A methionine sits on the face of a beta sheet in holo-[acyl-carrier-protein] synthase from Levilactobacillus brevis, with isoleucines and small polar side chains around it. That face is the target site for an 85-residue helical minibinder.

Target sequence: MIYGTGIDITDLKRVQRVVERQPRFLTKVLTPNERVDYQKLSGQRALEFIAGRWSAKESYSKAMGTGIGATVTFQDIEIRDNDAGRPVVRRQPFGGIAHVSISHTETVVMTQVILERGNESW

Starting binder: SKDKREFRRLYAEFARFYNENVKNASPDVQADMEVLFEAYSELFPALMELFLRSGSPSDRERIARFFRSDSRIHMRIMRRVARRN

Backbone model:
């Protein structure tokens, strides 16, 4: 069963302004493990990372049908790269399977999430 | 361009599979297929618009790569859903 889907396309300059204006933005959006991953990056790559995770968590919240708020928070969702360099949802409030896609251009980040009640054996 | 033709080919392949399988599916499978098709159909025009507006070859390649990867995920899930019928 497909529980829901969400899509987000976010301007990187908008994210840059938020990061610059809100000193707690990174700790609000990123889990402790994601902050470890973030700290290995600098410059444009660091911007792309925080933008990707923020956008993917917005897509996730759309797929849940709740948005980010009291029911689903940024800290409830953890997205880290696997050994192949693909983002995967490591921790989440949803009891099924989350499929995530993250990419960027020089100006935008693009994400999609699909939430599936699936067979746990696959 | 090659990427533009690939966009259309991937969309057409997904849409063809949906159209060939949805009407004979059980109600639960049909509902899941419709959700997936709707999500994918929203994504295609948004990414095509972004691709066509991009002036940078590297940005066009990144958008094409994203759509290619997302299409593989959607098709894999759609095929799995259809097999439950």
């Amino acid at each position: 069963m497909i529980y829901g889907t969400g899509i987000d396309i976010t301007d990187l300059k908008r994210v840059q302004r938020v990061v610059e204006r809100q000193p707690r933005f990174l700790t609000k959006v990123l889990t402790p493990n994601e902050r470890v991953d973030y700290q290995k990056l600098s410059g444009q790559r660091a911007l792309e990372f925080i933008a990707g995770r923020w956008s993917a968590k917005e897509s996730y919240s759309k797929a849940m049908g709740t948005g980010i708020g009291a029911t689903v928070t940024f800290q409830d969702i953890e997205i880290r790269d696997n050994d192949a360099g693909r983002p995967v949802v490591r921790r989440q409030p949803f009891g099924g399977i989350a499929h995530v896609s993250i990419s960027h251009t020089e100006t935008v980040v693009m994400t999609q999430v699909i939430l599936e009640r699936g067979n746990e054996s696959w | 361009s090659k990427d533009k033709r690939e966009f259309r080919r991937l969309y057409a392949e997904f849409a063809r599979f949906y159209n060939e399988n949805v009407k004979n599916a059980s109600p639960d499978v049909q509902a899941d297929m419709e959700v997936l098709f709707e999500a994918y159909s929203e994504l295609f025009p948004a990414l095509m618009e972004l691709f066509l507006r991009s002036g940078s070859p590297s940005d066009r390649e990144r958008i094409a790569r994203f759509f290619r990867s997302d299409s593989r995920i959607h098709m894999r899930i759609m095929r799995r859903v259809a097999r439950r019928n």

All structures and changes in binding here are computed predictions, not measurements.

The methionine is target Met110, initially covered by binder Leu47, Leu50, Ile63 and Phe66. The binder's helix 2 runs past target Ile2, Thr5 and Ile7, while helix 3 follows target His99 through Glu106. Below, residues belong to the binder unless labelled as the target's. Each step mutates the best design so far, called the reference.

## Step 1

Q: Would the binder bind better or worse after E42D, A46G and D70K?

A: Worse, the prediction says, and no reliable bound arrangement emerges. In helix 2, Glu42 rests against target Ile7 and Ala46 grazes target Ile9; in helix 3, Asp70 hydrogen-bonds to target Ser101. Shorter reach, a helix-loosening glycine or the charge reversal could each contribute. The starting design remains the reference.

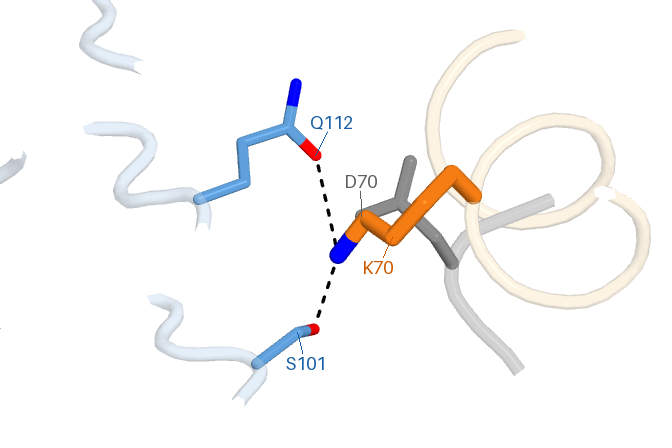
D70K beside target Ser101 and Gln112, with the old side chain gray, the new one orange and target residues blue. In every panel, a dashed line is a polar contact in that particular model; the discussion ignores those that don't recur across predictions.

## Step 2

Q: Is this a worse binder than the reference after D32V, F66L and I73N?

A: Yes, it is predicted to bind worse, and its placement is uncertain. Valine cannot make Asp32's hydrogen bonds to the backbone of target Met1 and Ile2. Leucine probably covers less sheet than Phe66, which spans target Ser101 to Ser103, Met110 and Thr111. Ile73 has only glancing contacts to lose.

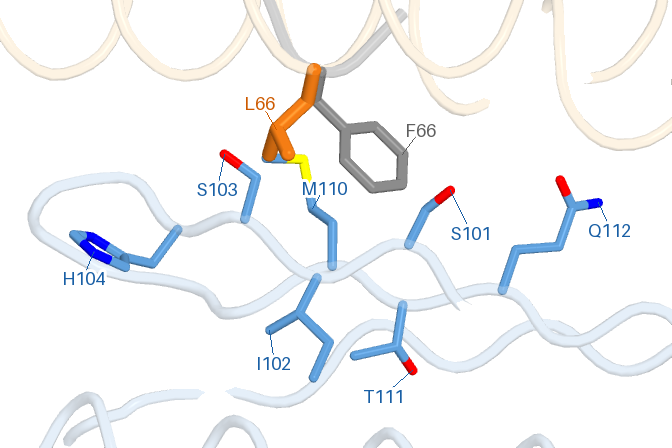
F66L, overlaid on the reference pose, near target Ser101, Ser103 and Met110.

## Step 3

Q: Would you expect D32M and L43M to loosen the binder's hold?

A: Yes, the modelled hold loosens, with no dependable docking. Methionine lacks the carboxylate with which Asp32 engages the target backbone. It is also more flexible than Leu43, which brushes target Ile7 and Gln112, so either mutation may be responsible.

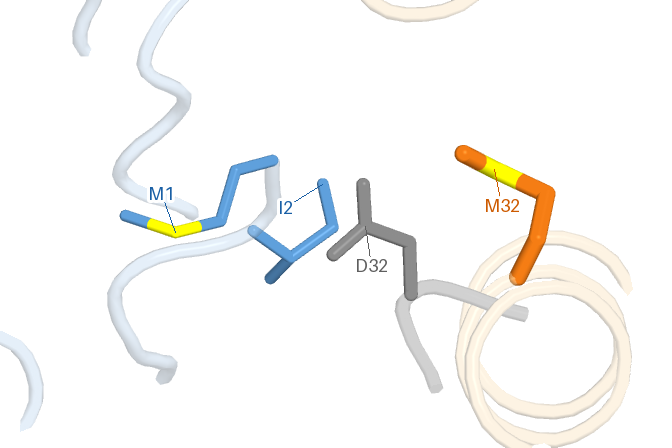
D32M, overlaid on the reference pose, beside target Met1 and Ile2.

## Step 4

Q: How does the variant with D32W, R62Y and H74L compare with the reference in affinity?

A: Its predicted affinity falls short, and its position is unresolved. Asp32's hydrogen-bonding group goes again, as does the His74 ring that bonds to target Gln112. Tyrosine may also fit poorly where Arg62 lies along target His104 and Thr105.

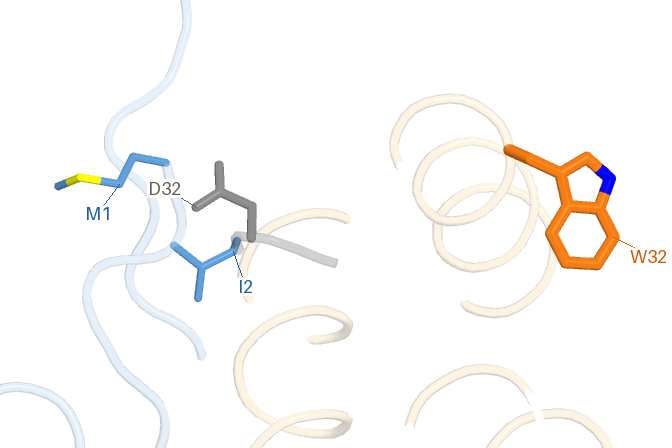
D32W, overlaid on the reference pose, beside target Met1 and Ile2.

## Step 5

Q: Would binding be better or worse after L43D and F66L?

A: Worse, as computed, with no trustworthy complex to inspect. Aspartate brings a charge near the nonpolar target Ile7, while leucine removes the aromatic ring over target Met110. Both plausibly weaken hydrophobic packing.

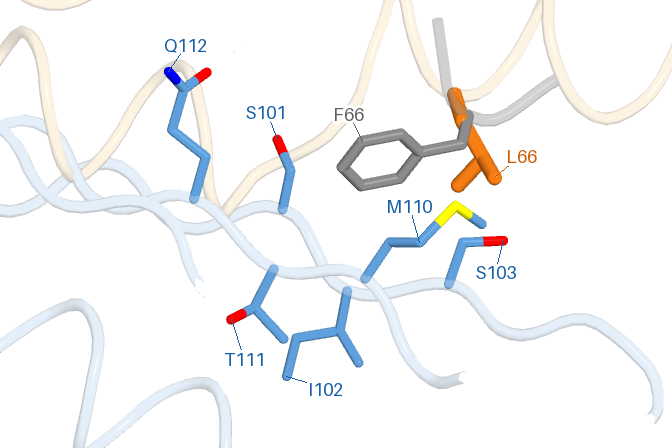
F66L, overlaid on the reference pose, near target Ser103, Met110 and Thr111.

## Step 6

Q: Do A39E and I63S make this a worse binder than the reference?

A: Yes, it is expected to bind worse, and it finds no clear seat. Ala39 sits against target Thr5, where glutamate may be too large. Serine gives up most of the nonpolar surface that Ile63 offers to target Thr105 and Met110.

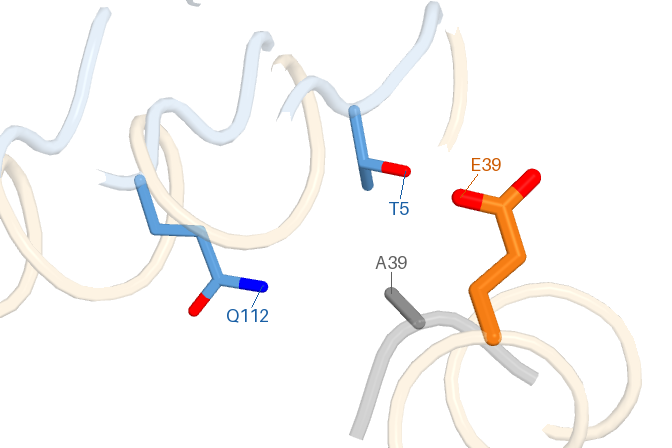
A39E, overlaid on the reference pose, near target Thr5 and Gln112.

## Step 7

Q: Would you expect D59Y and R62W to weaken the binder's grip?

A: Yes, the predicted grip weakens, leaving the new contacts unknown. Asp59 hydrogen-bonds to the backbone of target Glu106 despite their like charges, and Arg62 touches target His104 and Thr105. Two bulky rings may suit this polar region poorly, even with the repulsion removed.

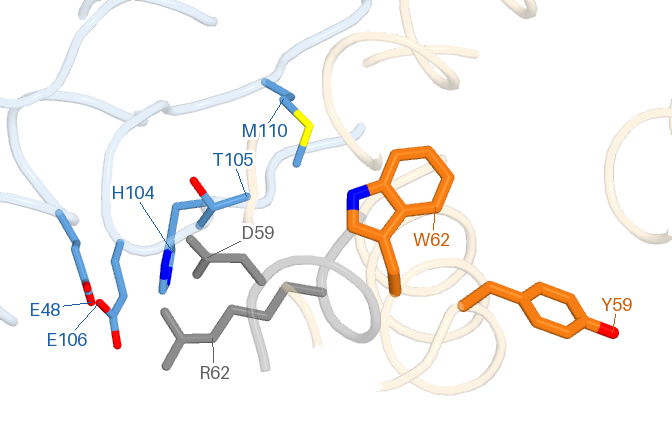
R62W and D59Y, overlaid on the reference pose, near target His104, Thr105 and Glu106.

## Step 8

Q: How does affinity with A39S and A46L compare with that of the reference?

A: The variant is predicted to outperform it by far. Ser39 keeps alanine's contact with target Thr5 and adds a hydrogen bond to target Gln112. Leu46, like alanine, only skims target Ile9. A small hydroxyl seems well matched to its polar neighbours, and leucine offers more nonpolar surface, but neither is tested alone. Both enter the new reference.

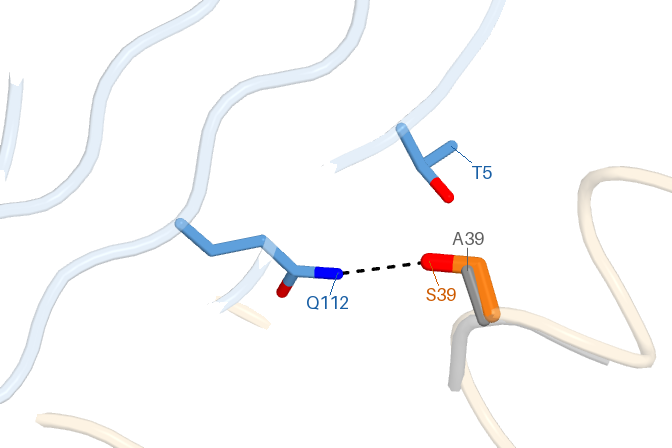
A39S beside target Thr5 and Gln112.

## Step 9

Q: Would the binder bind better or worse after R62K, S69E and D70A?

A: Far better, by prediction. Position 62 trades a hydrogen bond with target His104 for contact with target Thr105. Ser69 has no steady partner, whereas Glu69 forms a salt bridge with target Arg86, although binder Arg72 now lies near that positive charge too. Position 70 makes only faint contact before and after, so alanine may spare the cost of a poorly paired charge. All three mutations carry forward.

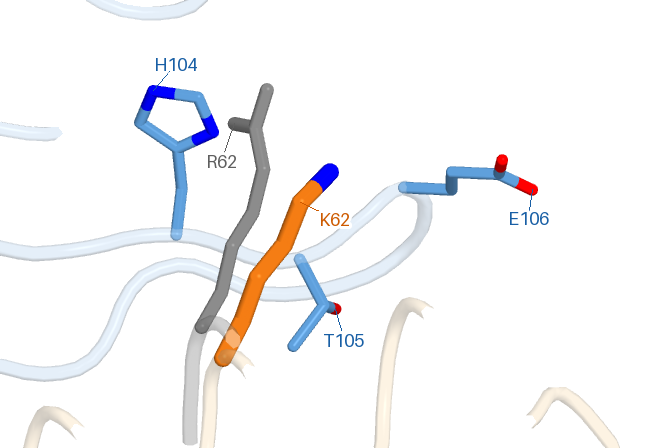
R62K beside target His104, Thr105 and Glu106.

## Step 10

Q: Is the binder worse than the reference after S39N, R80Y and V81Y?

A: Yes, computed binding is far worse, without a credible docked structure. Tyrosine cannot keep Arg80's salt bridge to target Glu116. Larger side chains may also crowd the spots where Ser39 meets target Thr5 and Val81 meets target Ile2.

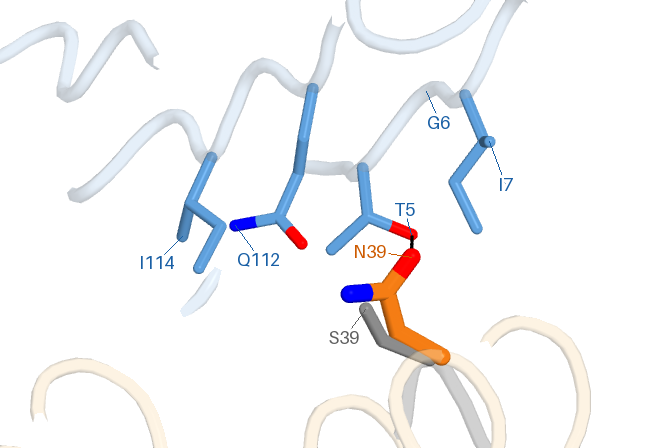
S39N among target Thr5, Ile7, Gln112 and Ile114.

## Step 11

Q: Would you expect S39A and K62L to loosen the hold?

A: Yes, the modelled hold loosens greatly. Yet Ala39 still touches target Thr5 and Leu62 still touches target Thr105, so the contacts do not explain the drop. Polar side chains may suit one or both spots better.

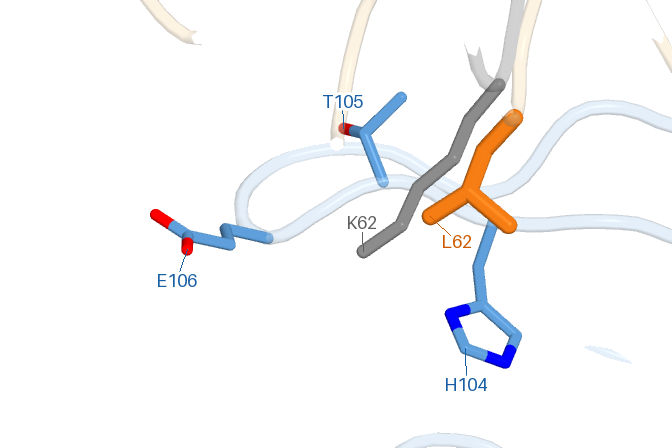
K62L beside target His104, Thr105 and Glu106.

## Step 12

Q: How does the variant with L43I and L46H measure up in affinity?

A: It is predicted to fall short of the reference. Ile43 keeps leucine's contact with target Ile7 and also reaches target Gln112. Leu46 by now rests against target Ile9, which His46 hardly meets. The more polar ring may be a poorer partner for that isoleucine.

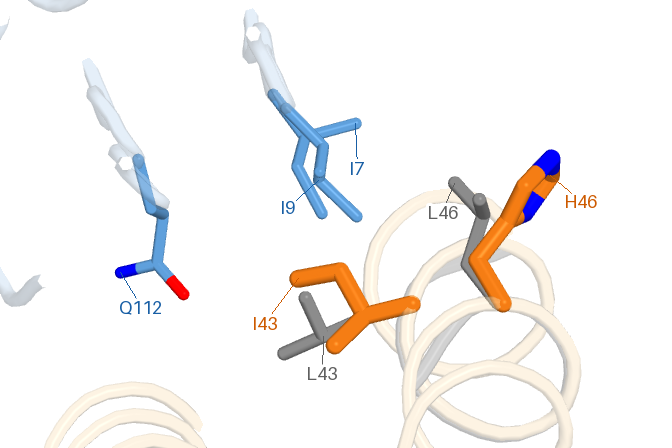
L43I and L46H with target Ile7, Ile9 and Gln112.

## Step 13

Q: Would binding be better or worse after L46E and F66L?

A: Far worse, in the prediction, and the binder cannot be placed with confidence. Glutamate puts a charge where Leu46 meets target Ile9, and the ring over target Met110 disappears. As in step 5, two hydrophobic contacts probably suffer together.

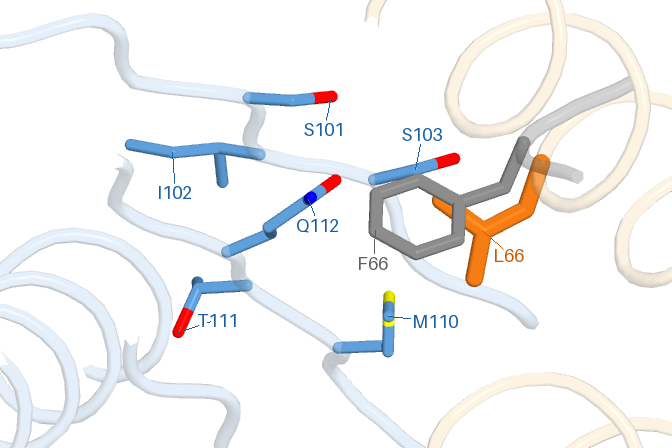
F66L near target Ser101, Ser103, Met110 and Thr111.

## Step 14

Q: Do L43N and R72K leave a worse binder than the reference?

A: Yes, it is expected to bind far worse. Asn43 still touches target Ile7, Lys72 avoids Arg72's closeness to target Arg86, and Ser39 gains a hydrogen bond to target Thr5. However, Leu36 loses target Ile114, Glu42 loses target Ile7, and Glu69 loses its salt bridge. A polar amide against isoleucine may unsettle the surrounding packing.

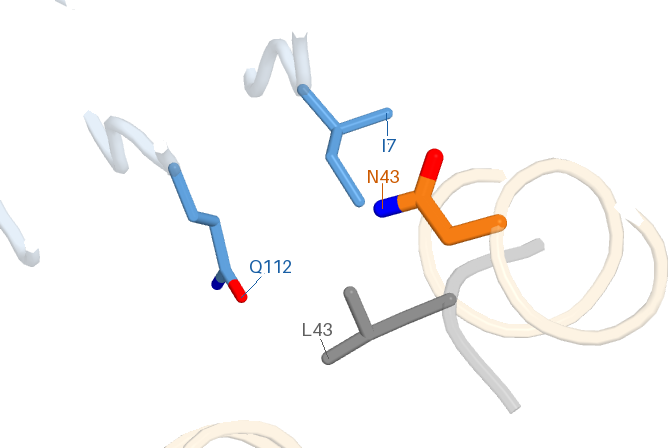
L43N beside target Ile7 and Gln112.

## Step 15

Q: Would you expect S26T and K62R to loosen the binder's hold?

A: No, the predicted hold is about the same. Position 26, in a loop, has no lasting target contact either way. Arg62 exchanges lysine's packing against target Thr105 for several light touches nearby. Glu69's salt bridge also vanishes, suggesting that it is not indispensable. The reference stays.

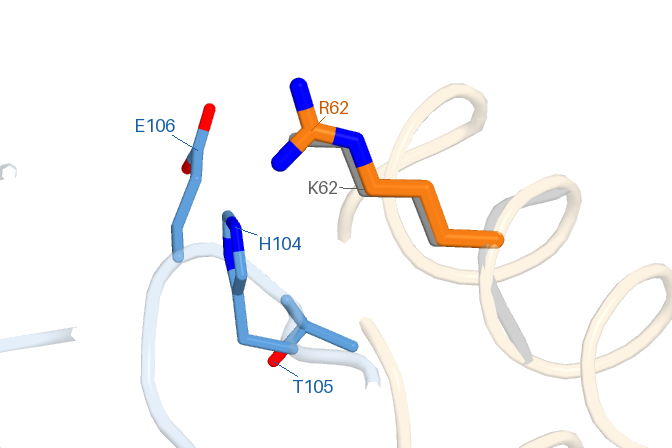
K62R beside target His104, Thr105 and Glu106.

## Step 16

Q: How does affinity after D32Y, L46Q and F66Q compare with the reference?

A: Computed affinity falls far short, and no convincing complex appears. Tyrosine replaces the aspartate bonded to the backbone of target Ile2, while polar glutamines replace the side chains covering target Ile9 and Met110. Any of these losses could matter.

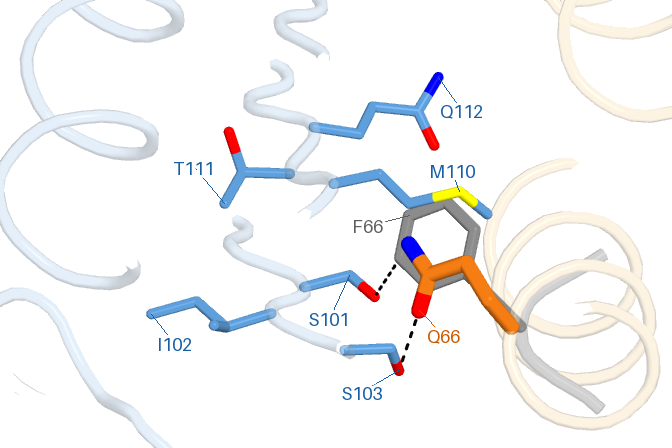
F66Q near target Ser101, Ser103, Met110 and Thr111.

## Step 17

Q: Would the binder bind better or worse after L50F, F66L and E69G?

A: Far worse, as modelled, and it shifts on the sheet. Position 50 leaves target Met110 for target Ile9 and Val108. Leu66 keeps target Met110 but slides from target Ser101 and Thr111 toward target His104 and Thr105, and Gly69 makes no salt bridge. Glu42 and Asp59 lose contacts too. New pairings, Leu47 with target Ile9 and Lys62 with target Glu106, apparently do not compensate.

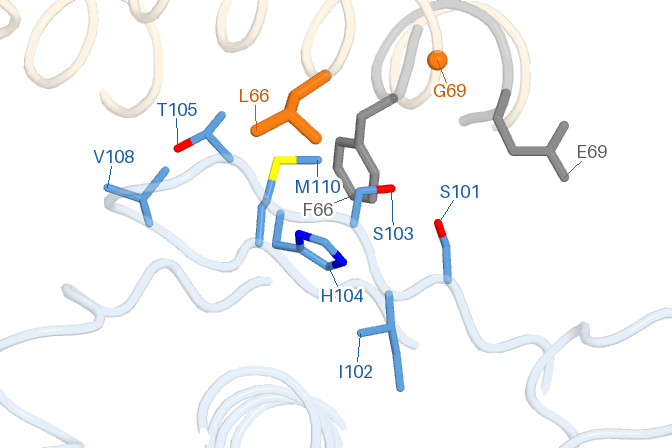
F66L and E69G near target Ser101, Ser103, His104, Thr105 and Met110.

## Step 18

Q: Is this a worse binder than the reference after I77L and R80K?

A: No, it is predicted to bind better. Leu77 keeps isoleucine's contacts with target His99 and Ile114, and Lys80 keeps the salt bridge to target Glu116. Elsewhere, Arg72 no longer sits close to target Arg86. That relief, or leucine's greater preference for helices, may help, though the contacts do not settle it. Both mutations are kept.

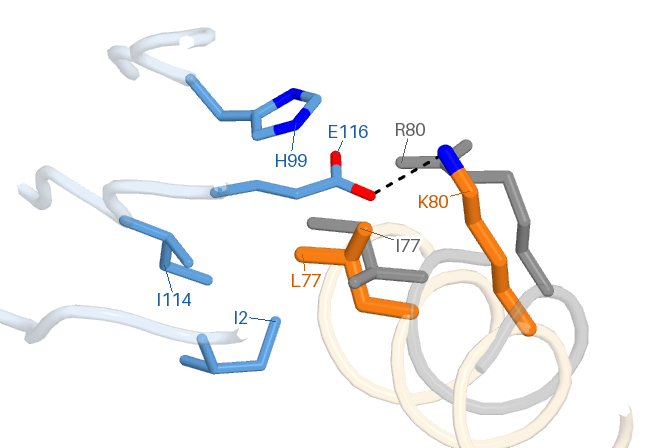
I77L and R80K with target Ile2, His99, Ile114 and Glu116.

## What the target wants

The best design comes from step 18 and carries A39S, A46L, R62K, S69E, D70A, I77L and R80K. It is predicted to bind far better than the start, with a confidently modelled interface.

Final binder: SKDKREFRRLYAEFARFYNENVKNASPDVQADMEVLFESYSELFPLLMELFLRSGSPSDREKIARFFREASRIHMRLMRKVARRN

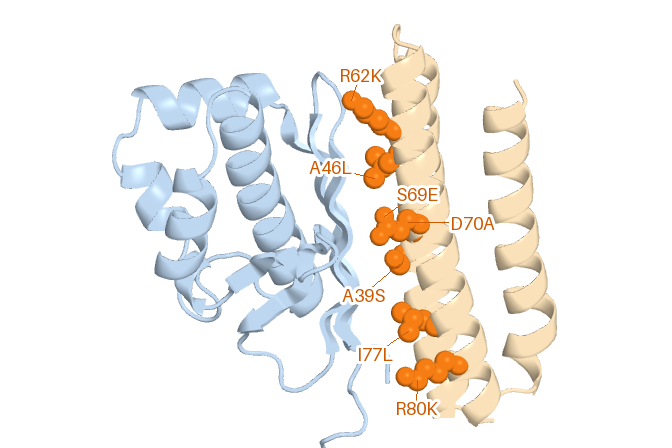
The final complex, with the target pale blue, the binder pale orange and side chains that differ from the start as orange spheres.

The predictions favor a hydrophobic centre: Leu50, Ile63 and Phe66 over target Met110, Leu43 against target Ile7, and Leu46 near target Ile9. Further along, Val35, Leu36 and Val81 surround target Ile2, while His74 and Leu77 cover target Ile114.

Around this packing, they favor matched polar groups: aspartates at 32 and 59 for the backbone of target Ile2 and Glu106, a small hydroxyl at 39 for target Thr5, and lysine or arginine at 62. Glutamate at 69 and a positive charge at 80 complement target Arg86 and Glu116, while alanine suffices at 70.

They disfavor designs that lose the ring at 66, put polar or charged groups at 43 or 46, enlarge 39 beyond serine, or place hydrophobic side chains at 32 or 62. Because every step combines mutations, these preferences are inferred from groups of changes.